# A nanobody on the helical face of a bacterial antidote protein

The surface this nanobody covers is a patchwork of helices and loops, where aromatic and aliphatic side chains lie beside acidic ones and histidines. It belongs to a bacterial addiction module antidote protein.

Target sequence: MAIELKPYNPVEFFHNEEEIISYLNEAYSDDDPSVFLVALGHIAKTQGMANLAKITGLNRESLYKALSGETQPRWDTVQRIVKGLKINLKAVA

Starting nanobody: QLQLVESGGGLVQAGGSMRLSCAASRNAYLPFMGWHRQAPGKQRELVAKIFLGSIYYADSVKGRFTISRDNTKNTVYLQMNSLKVEDTAVYYCAALDFKTGRVYWGQGTQVTVSS

Predicted structure:
């Protein structure tokens, strides 16, 4: 019997910041750019969307919209979110 | 739609060994798989996981449990040696679908360690 027992919460799967970075890097490498936005959204929810809005200067509705995977936010918006989460992405070039 | 199927649980004497398996119901890219457990009256806890090739163990199981996987079958294993009564729990397989951020859980398999 296959059971989906618990509501989704990725924080239970992550142990430390390095794992969060690895998850985001893997999502960023996907050919579908929405995959990265969805991954950011899951990380942002663990920090609290209202708190992230304060740090970034973005309103909460704009954050939800940008991180839904259903829109195409401007790059400067994505950069503000990444910086607000204090994520140190590694350059790959 | 994705299902995780656990097997291998049961009753074992303290000091014994047991191997759990968890297979995905279809081919999928699942770089984040692991095992959690929940003892009666306790919160679910992470036991071991494989995360993009990195391996983590809870302190309570280090040196006794080994996680591994078969990349060709999307199957993860938990080899449990030197079992203790406190290892008694329902063991759940988990996988993070990185595309959706959803965590999928198996049905759980009971492991009972008797003294």
């Amino acid at each position: 019997m296959a059971i989906e027992l618990k509501p989704y919460n990725p924080v239970e799967f992550f142990h430390n910041e390095e794992e969060i970075i690895s998850y985001l890097n893997e999502a960023y490498s996907d050919d579908d750019p929405s995959v990265f936005l969805v991954a950011l959204g899951h990380i942002a929810k663990t920090q609290g969307m209202a708190n992230l809005a304060k740090i970034t200067g973005l309103n909460r509705e704009s954050l939800y919209k940008a991180l839904s995977g259903e829109t195409q936010p401007r790059w400067d918006t994505v950069q503000r979110i990444v910086k607000g989460l204090k994520i140190n992405l590694k350059a790959v070039a | 739609q994705l299902q995780l199927v656990e097997s291998g649980g049961g009753l074992v004497q303290a000091g014994g060994s047991m191997r759990l398996s968890c297979a995905a119901s279809r081919n999928a890219y699942l770089p984040f798989m692991g095992w959690h457990r929940q003892a009666p009256g306790k919160q679910r806890e992470l036991v071991a996981k494989i995360f993009l090739g990195s391996i983590y163990y809870a302190d309570s199981v280090k040196g006794r449990f080994t996680i591994s996987r078969d990349n060709t079958k999307n199957t993860v294993y938990l080899q449990m040696n030197s079992l203790k009564v406190e290892d008694t729990a329902v063991y759940y397989c988990a996988a993070l679908d990185f595309k959706t951020g959803r965590v999928y859980w198996g049905q759980g398999t009971q492991v009972t360690v008797s003294s």

Numbering is sequential along each chain and follows no antibody scheme. All structures and outcomes are computed, not measured: each effect comes from comparing predicted interfaces. Every variant makes two swaps in the working design, the best one so far, and is judged against it.

## CDR3 and the target's aromatic patch

With L96I and Y104L, both in CDR3, predicted binding weakens. The binder's L96 starts against the target's F13, F14 and Y23, while its Y104 has no lasting contact. The variant cannot be placed reliably. Isoleucine branches closer to the backbone and may fit those rings poorly, though losing the tyrosine could also disturb the loop.

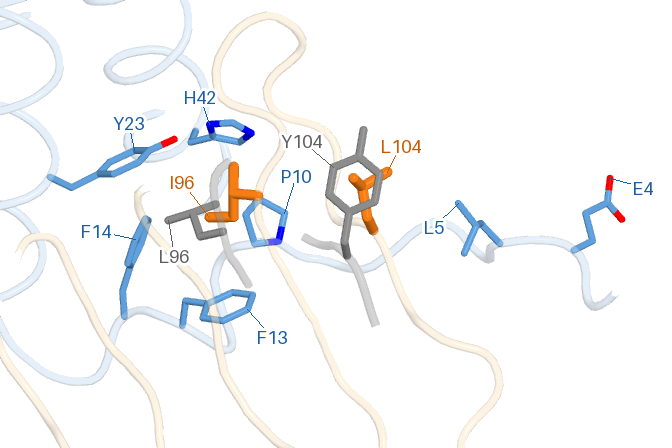
L96I and Y104L near target residues F13, F14 and Y23, with old side chains gray, new ones orange and the target's residues blue. In every panel, a dashed line is a polar contact in that particular model; a bond that most other predictions lack is treated as absent in the text.

When Y56N in CDR2 and V103I in CDR3 are applied, binding should stay about the same. The asparagine still touches the target's H15 but loses the tyrosine's hydrogen bond. The isoleucine keeps valine's contact with target Y8 and also reaches P10. A small loss may offset a small gain, and neither swap is kept.

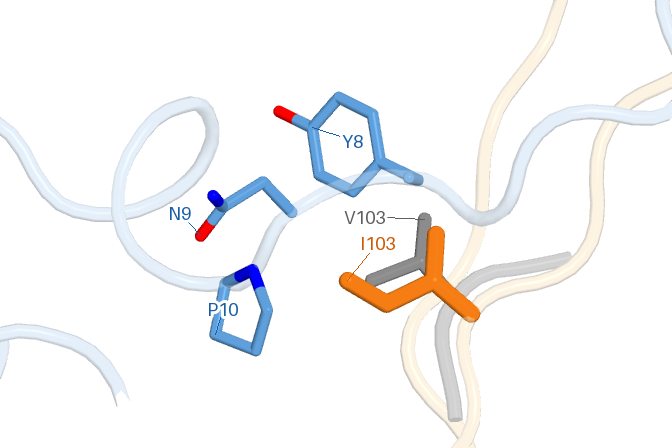
V103I beside the target's Y8, N9 and P10.

F32Y in CDR1 and K49S in CDR2 are predicted to make the binder stickier. Position 32 keeps target F13 but leaves Y23. The serine gives up lysine's salt bridge to target E19 and its hydrogen bond to the F13 backbone.

Elsewhere, binder F51 trades target F13 for Y23, and binder G101 gains a backbone hydrogen bond to target H42, while the binder's L52 and K99 lose some packing. The swapped residues only lose contacts, so the benefit may lie in how the loops settle. Both swaps enter the working design.

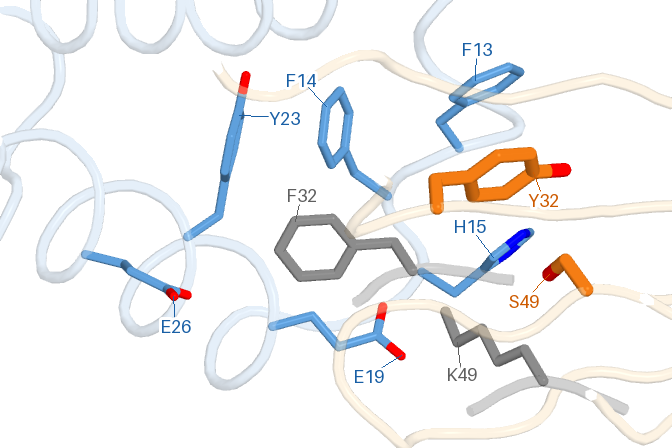
K49S and F32Y with the target's F13, E19 and Y23.

A94S with L96R, both in CDR3, has far lower computed affinity than the new working design. Binder A94 only grazes target F13, and binder L96 now rests on target Y23 and H42. No dependable arrangement emerges for the variant. Burying a charge in leucine's place is a plausible cause.

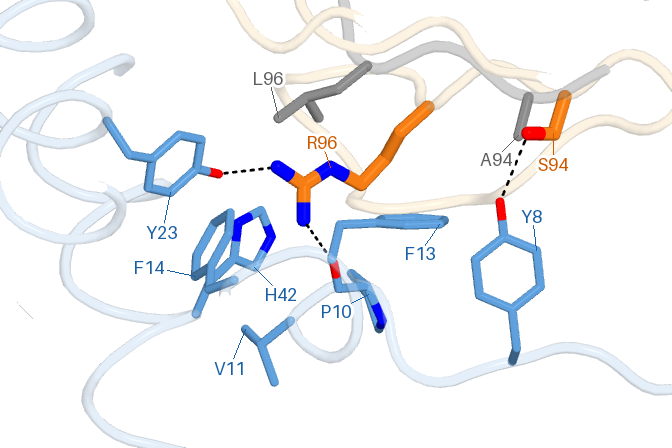
L96R and A94S among the target's F13, Y23 and H42.

## Packing from CDR2 across to CDR3

With F51W and Y56L in CDR2, modelled binding weakens. Tryptophan keeps phenylalanine's contacts with target F14, E19 and Y23, and adds hydrogen bonds to S22 and the E19 backbone. Leucine stays on target H15. However, the binder shifts, and its Y29 and L52 lose packing on target E26 and S22, respectively. A larger ring may gain locally at its neighbors' expense.

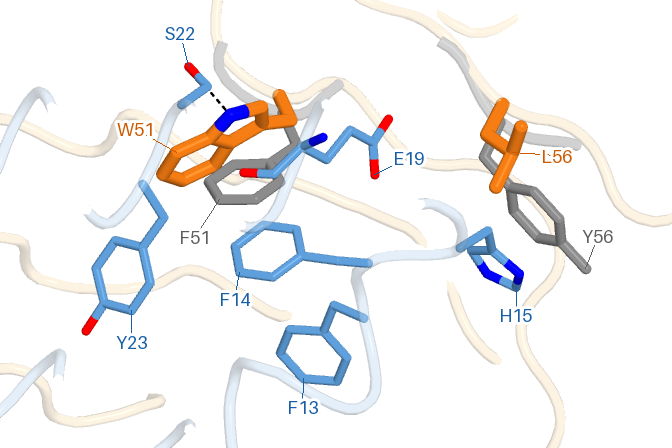
F51W and Y56L against the target's F14, H15, E19, S22 and Y23.

When CDR3 takes T100L and V103A, its grip on the target should loosen. Leucine, like threonine, merely brushes target V38. Alanine retains target F13 but loses valine's contact with Y8, and the binder moves. The likely cost is less nonpolar cover for that ring, with little in return at position 100.

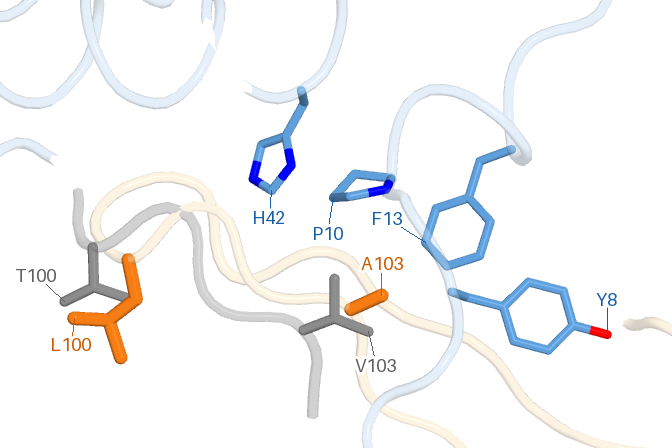
V103A and T100L with the target's Y8, P10, F13 and H42.

Y32L in CDR1 and L96H in CDR3 leave the binder far less sticky in the prediction. The original tyrosine lies on target F13 and the original leucine on target Y23 and H42. Their replacements give no trustworthy complex. Either the lost ring at 32 or the more polar side chain at 96 could spoil this packing.

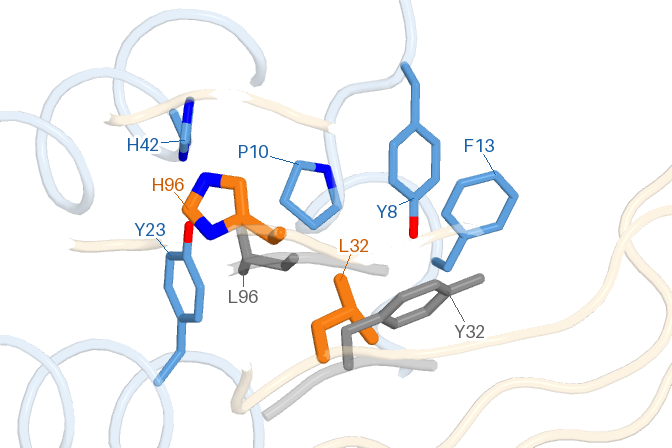
L96H and Y32L near the target's F13, Y23 and H42.

## The CDR3 tip and the acidic edge

Expected affinity is far lower for the CDR3 pair A94I and F98R. Binder F98 spreads over target Y23, E26, A27 and V35. Arginine forms salt bridges with target E26 and D30 but abandons Y23, A27 and V35. Meanwhile, isoleucine meets target F13 more fully than alanine does, and the binder shifts. Charge pairing seems a poor substitute for nonpolar packing here, although bulk at 94 may contribute.

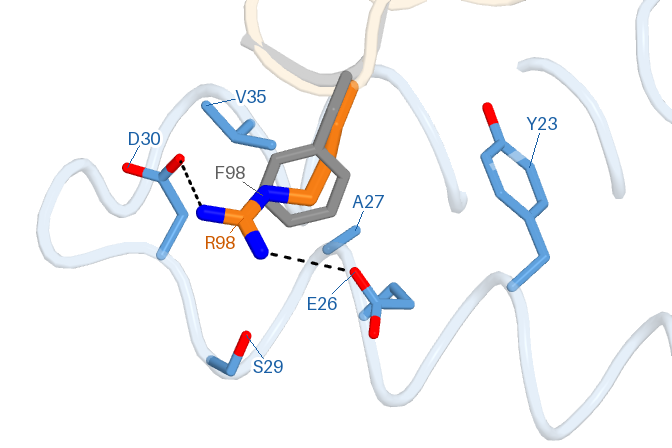
F98R beside the target's Y23, E26, A27, D30 and V35.

With K99E and G101R in CDR3, predicted binding falls sharply. Binder K99 normally pairs with target D30, and binder G101 bonds through its backbone to target H42. The variant's placement is uncertain, but glutamate could repel the aspartate, and arginine may not fit where glycine does.

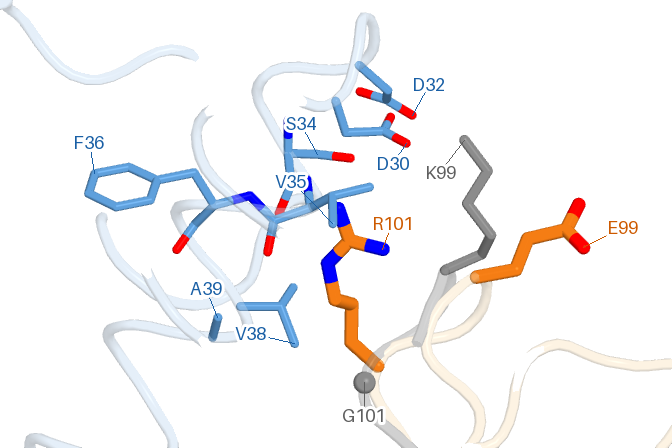
G101R and K99E, laid onto the working design's pose, near the target's D30, V35 and V38.

When Y56L in CDR2 joins G101N in CDR3, binding should be much weaker. The swaps alter the residues facing target H15 and H42, and no convincing complex forms. Leucine at 56 can still reach H15 in an earlier variant, so suspicion leans toward losing glycine's small size and backbone freedom.

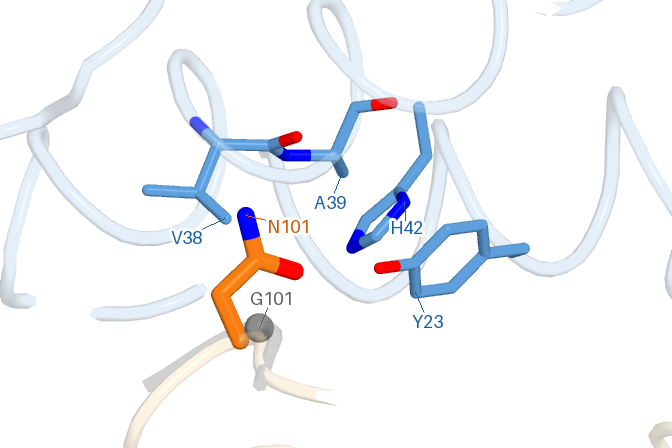
G101N, overlaid on the working design's pose, with the target's Y23, V38, A39 and H42.

Y56N in CDR2 and F98I in CDR3 make the modelled binder about as sticky as before. Asparagine stays against target H15 and adds a hydrogen bond to E19. Isoleucine holds target Y23, E26 and A27 but misses V35. An aromatic ring therefore appears dispensable at 98. The working design is unchanged.

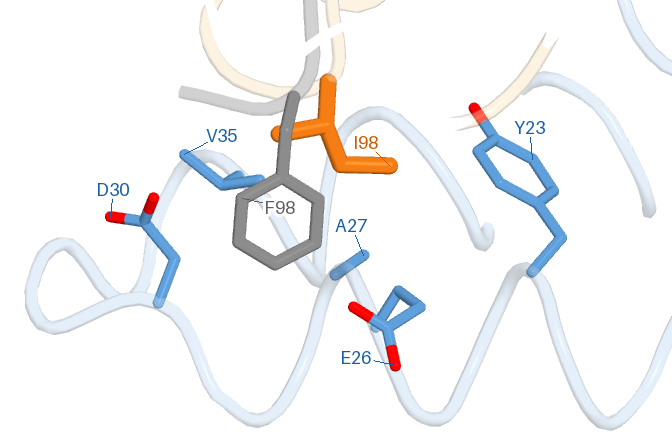
F98I beside the target's Y23, E26, A27 and V35.

The CDR3 variant with F98V and T100L has lower predicted affinity. Valine likewise keeps target Y23, E26 and A27 without V35, while position 100 loses its faint touch on target V38, and the binder repositions. Valine may be too small, but T100L appears in an earlier weaker variant and could share the blame.

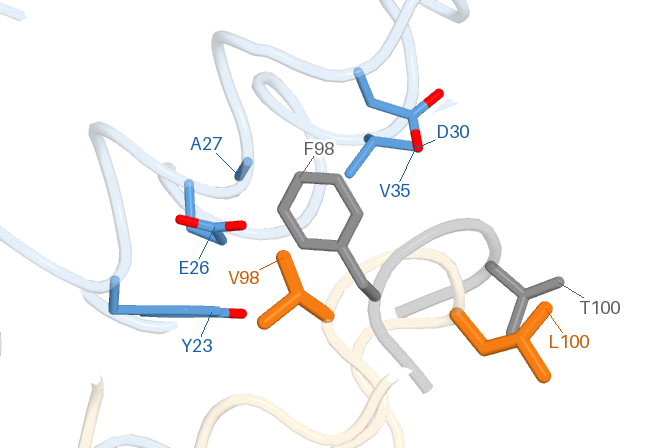
F98V and T100L with the target's Y23, E26, A27 and V35.

## Around the rim of the three loops

With S49L and Y56Q in CDR2, computed binding drops steeply. Binder S49 has no regular partner on the target, while binder Y56 leans on target H15. The variant finds no reliable orientation. Leucine might crowd the space that serine leaves open, but the contacts cannot settle the cause.

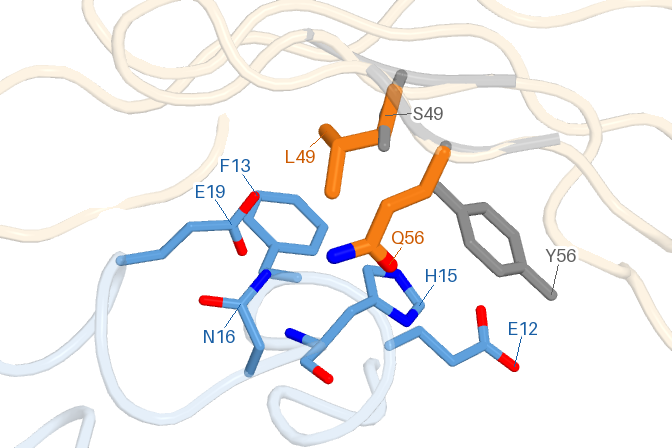
Y56Q and S49L, placed on the working design's pose, near the target's F13, H15 and E19.

When S49T in CDR2 and F98H in CDR3 are applied, binding should weaken greatly. Threonine picks up target H15, but histidine retains only target E26 from phenylalanine's footprint. The binder shifts, and its G101 loses the bond to target H42. As with arginine, a polar side chain at 98 seems ill suited to the target's Y23, A27 and V35.

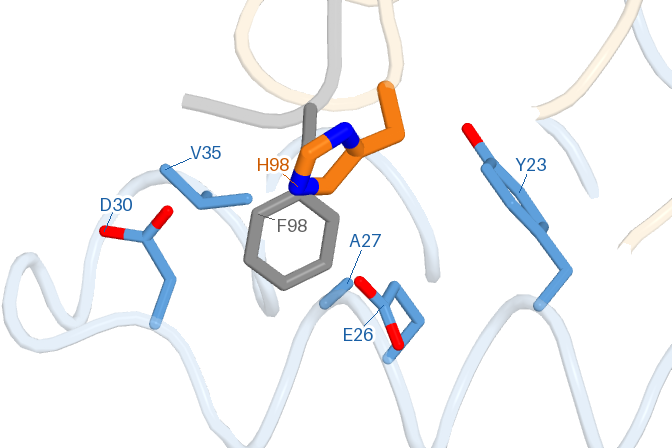
F98H near the target's Y23, E26, A27 and V35.

Y29N in CDR1 and A94W in CDR3 are expected to make the binder less sticky. Tyrosine both packs against target E26 and hydrogen-bonds to it, and the shorter asparagine does neither. Tryptophan presses on target F13, which alanine only skims, but the binder moves and its F98 leaves target A27 and V35. Lost reach and added bulk are both plausible costs.

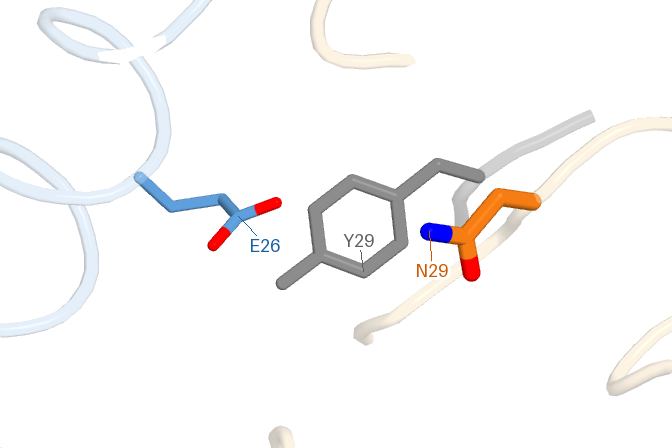
Y29N beside the target's E26.

Modelled affinity is far lower with A94M and G101S in CDR3. These replace small residues next to target F13 and H42, and the resulting complex is too uncertain to read. Even serine may be too much at 101, though methionine could equally crowd position 94.

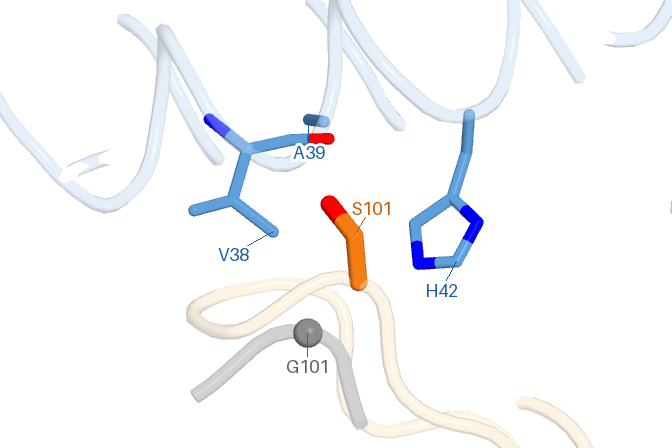
G101S, laid onto the working design's pose, near the target's V38, A39 and H42.

With Y29D in CDR1 and S54W in CDR2, predicted binding weakens severely. The original tyrosine and serine hydrogen-bond to target E26 and E19, respectively, and the variant has no credible docking position. Aspartate would bring like charges together, while tryptophan would put a large ring where a small hydroxyl fits. Either could explain the loss.

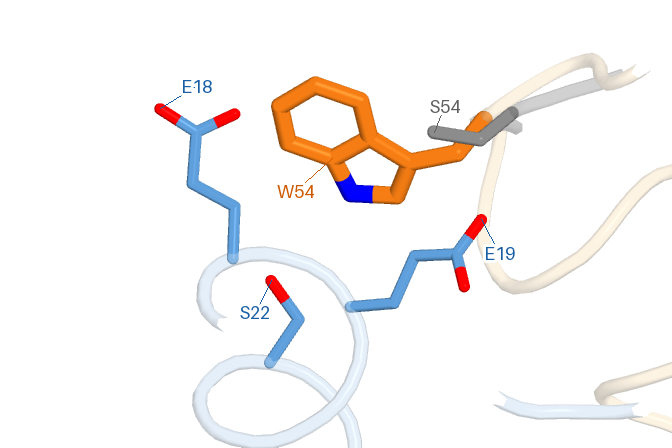
S54W near the target's E18, E19 and S22.

When Y56N in CDR2 is paired with F98L in CDR3, binding should strengthen greatly. Asparagine keeps the packing on target H15 and adds a hydrogen bond to it. Leucine preserves phenylalanine's whole footprint on target Y23, E26, A27 and V35, including the V35 contact that isoleucine and valine miss.

The binder's F51, L52 and L96 also gain target S22, E26 and P10, respectively, but weaker variants show those gains too. Since both earlier Y56N variants come out about even, leucine's shape is a likely contributor, although neither swap is tested alone. Both are kept.

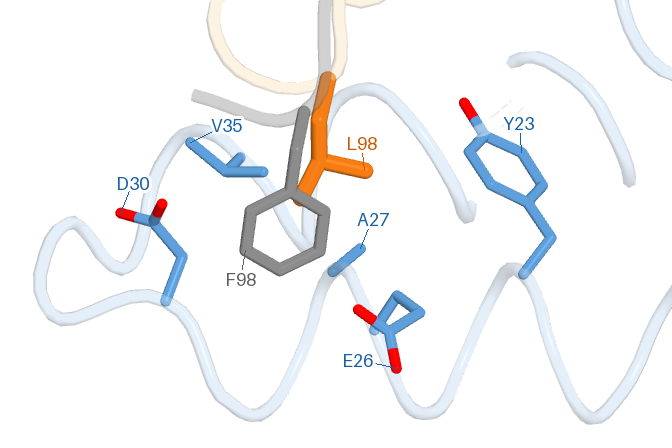
F98L against the target's Y23, E26, A27 and V35.

## The whole interface

The best design carries F32Y, K49S, Y56N and F98L. Its predicted binding is far better than the start's, and its interface is modelled with moderate confidence.

Final nanobody: QLQLVESGGGLVQAGGSMRLSCAASRNAYLPYMGWHRQAPGKQRELVASIFLGSINYADSVKGRFTISRDNTKNTVYLQMNSLKVEDTAVYYCAALDLKTGRVYWGQGTQVTVSS

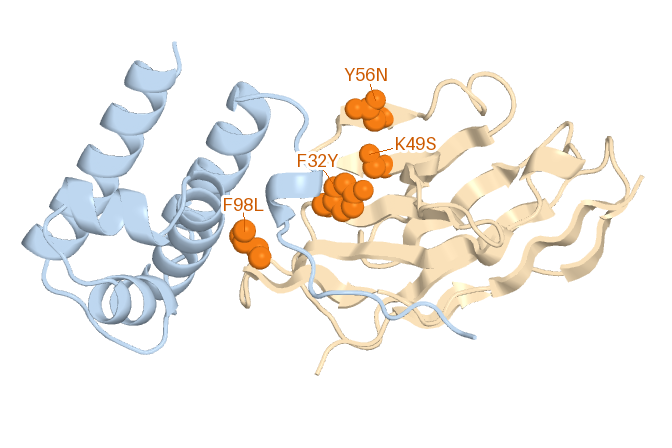
The final complex, with the target pale blue, the binder pale orange and side chains that differ from the start as orange spheres.

The predictions favor a binder that covers the target's aromatic patch with closely fitting, largely nonpolar side chains. Binder L98 spans target Y23 and V35, binder L96 meets target P10 and Y23, and binder V103 covers target Y8, P10 and F13. The binder's Y32, H36 and W105 also gather around that F13, while its F51 and L52 lie along the target helix bearing E19, S22 and E26.

Around this core, they favor well-placed polar partners: binder Y29 for target E26, binder N56 for target H15, binder K99 for target D30, and the backbone of binder G101 for target H42. Small residues appear to suit binder positions 49, 54, 94 and especially 101.

Because the swaps come in pairs, advice on any single position remains an inference. Still, the predictions favor avoiding polar or charged side chains at 96 and 98, acids facing the target's acids, and extra bulk that adds a local contact while displacing the rest of the binder.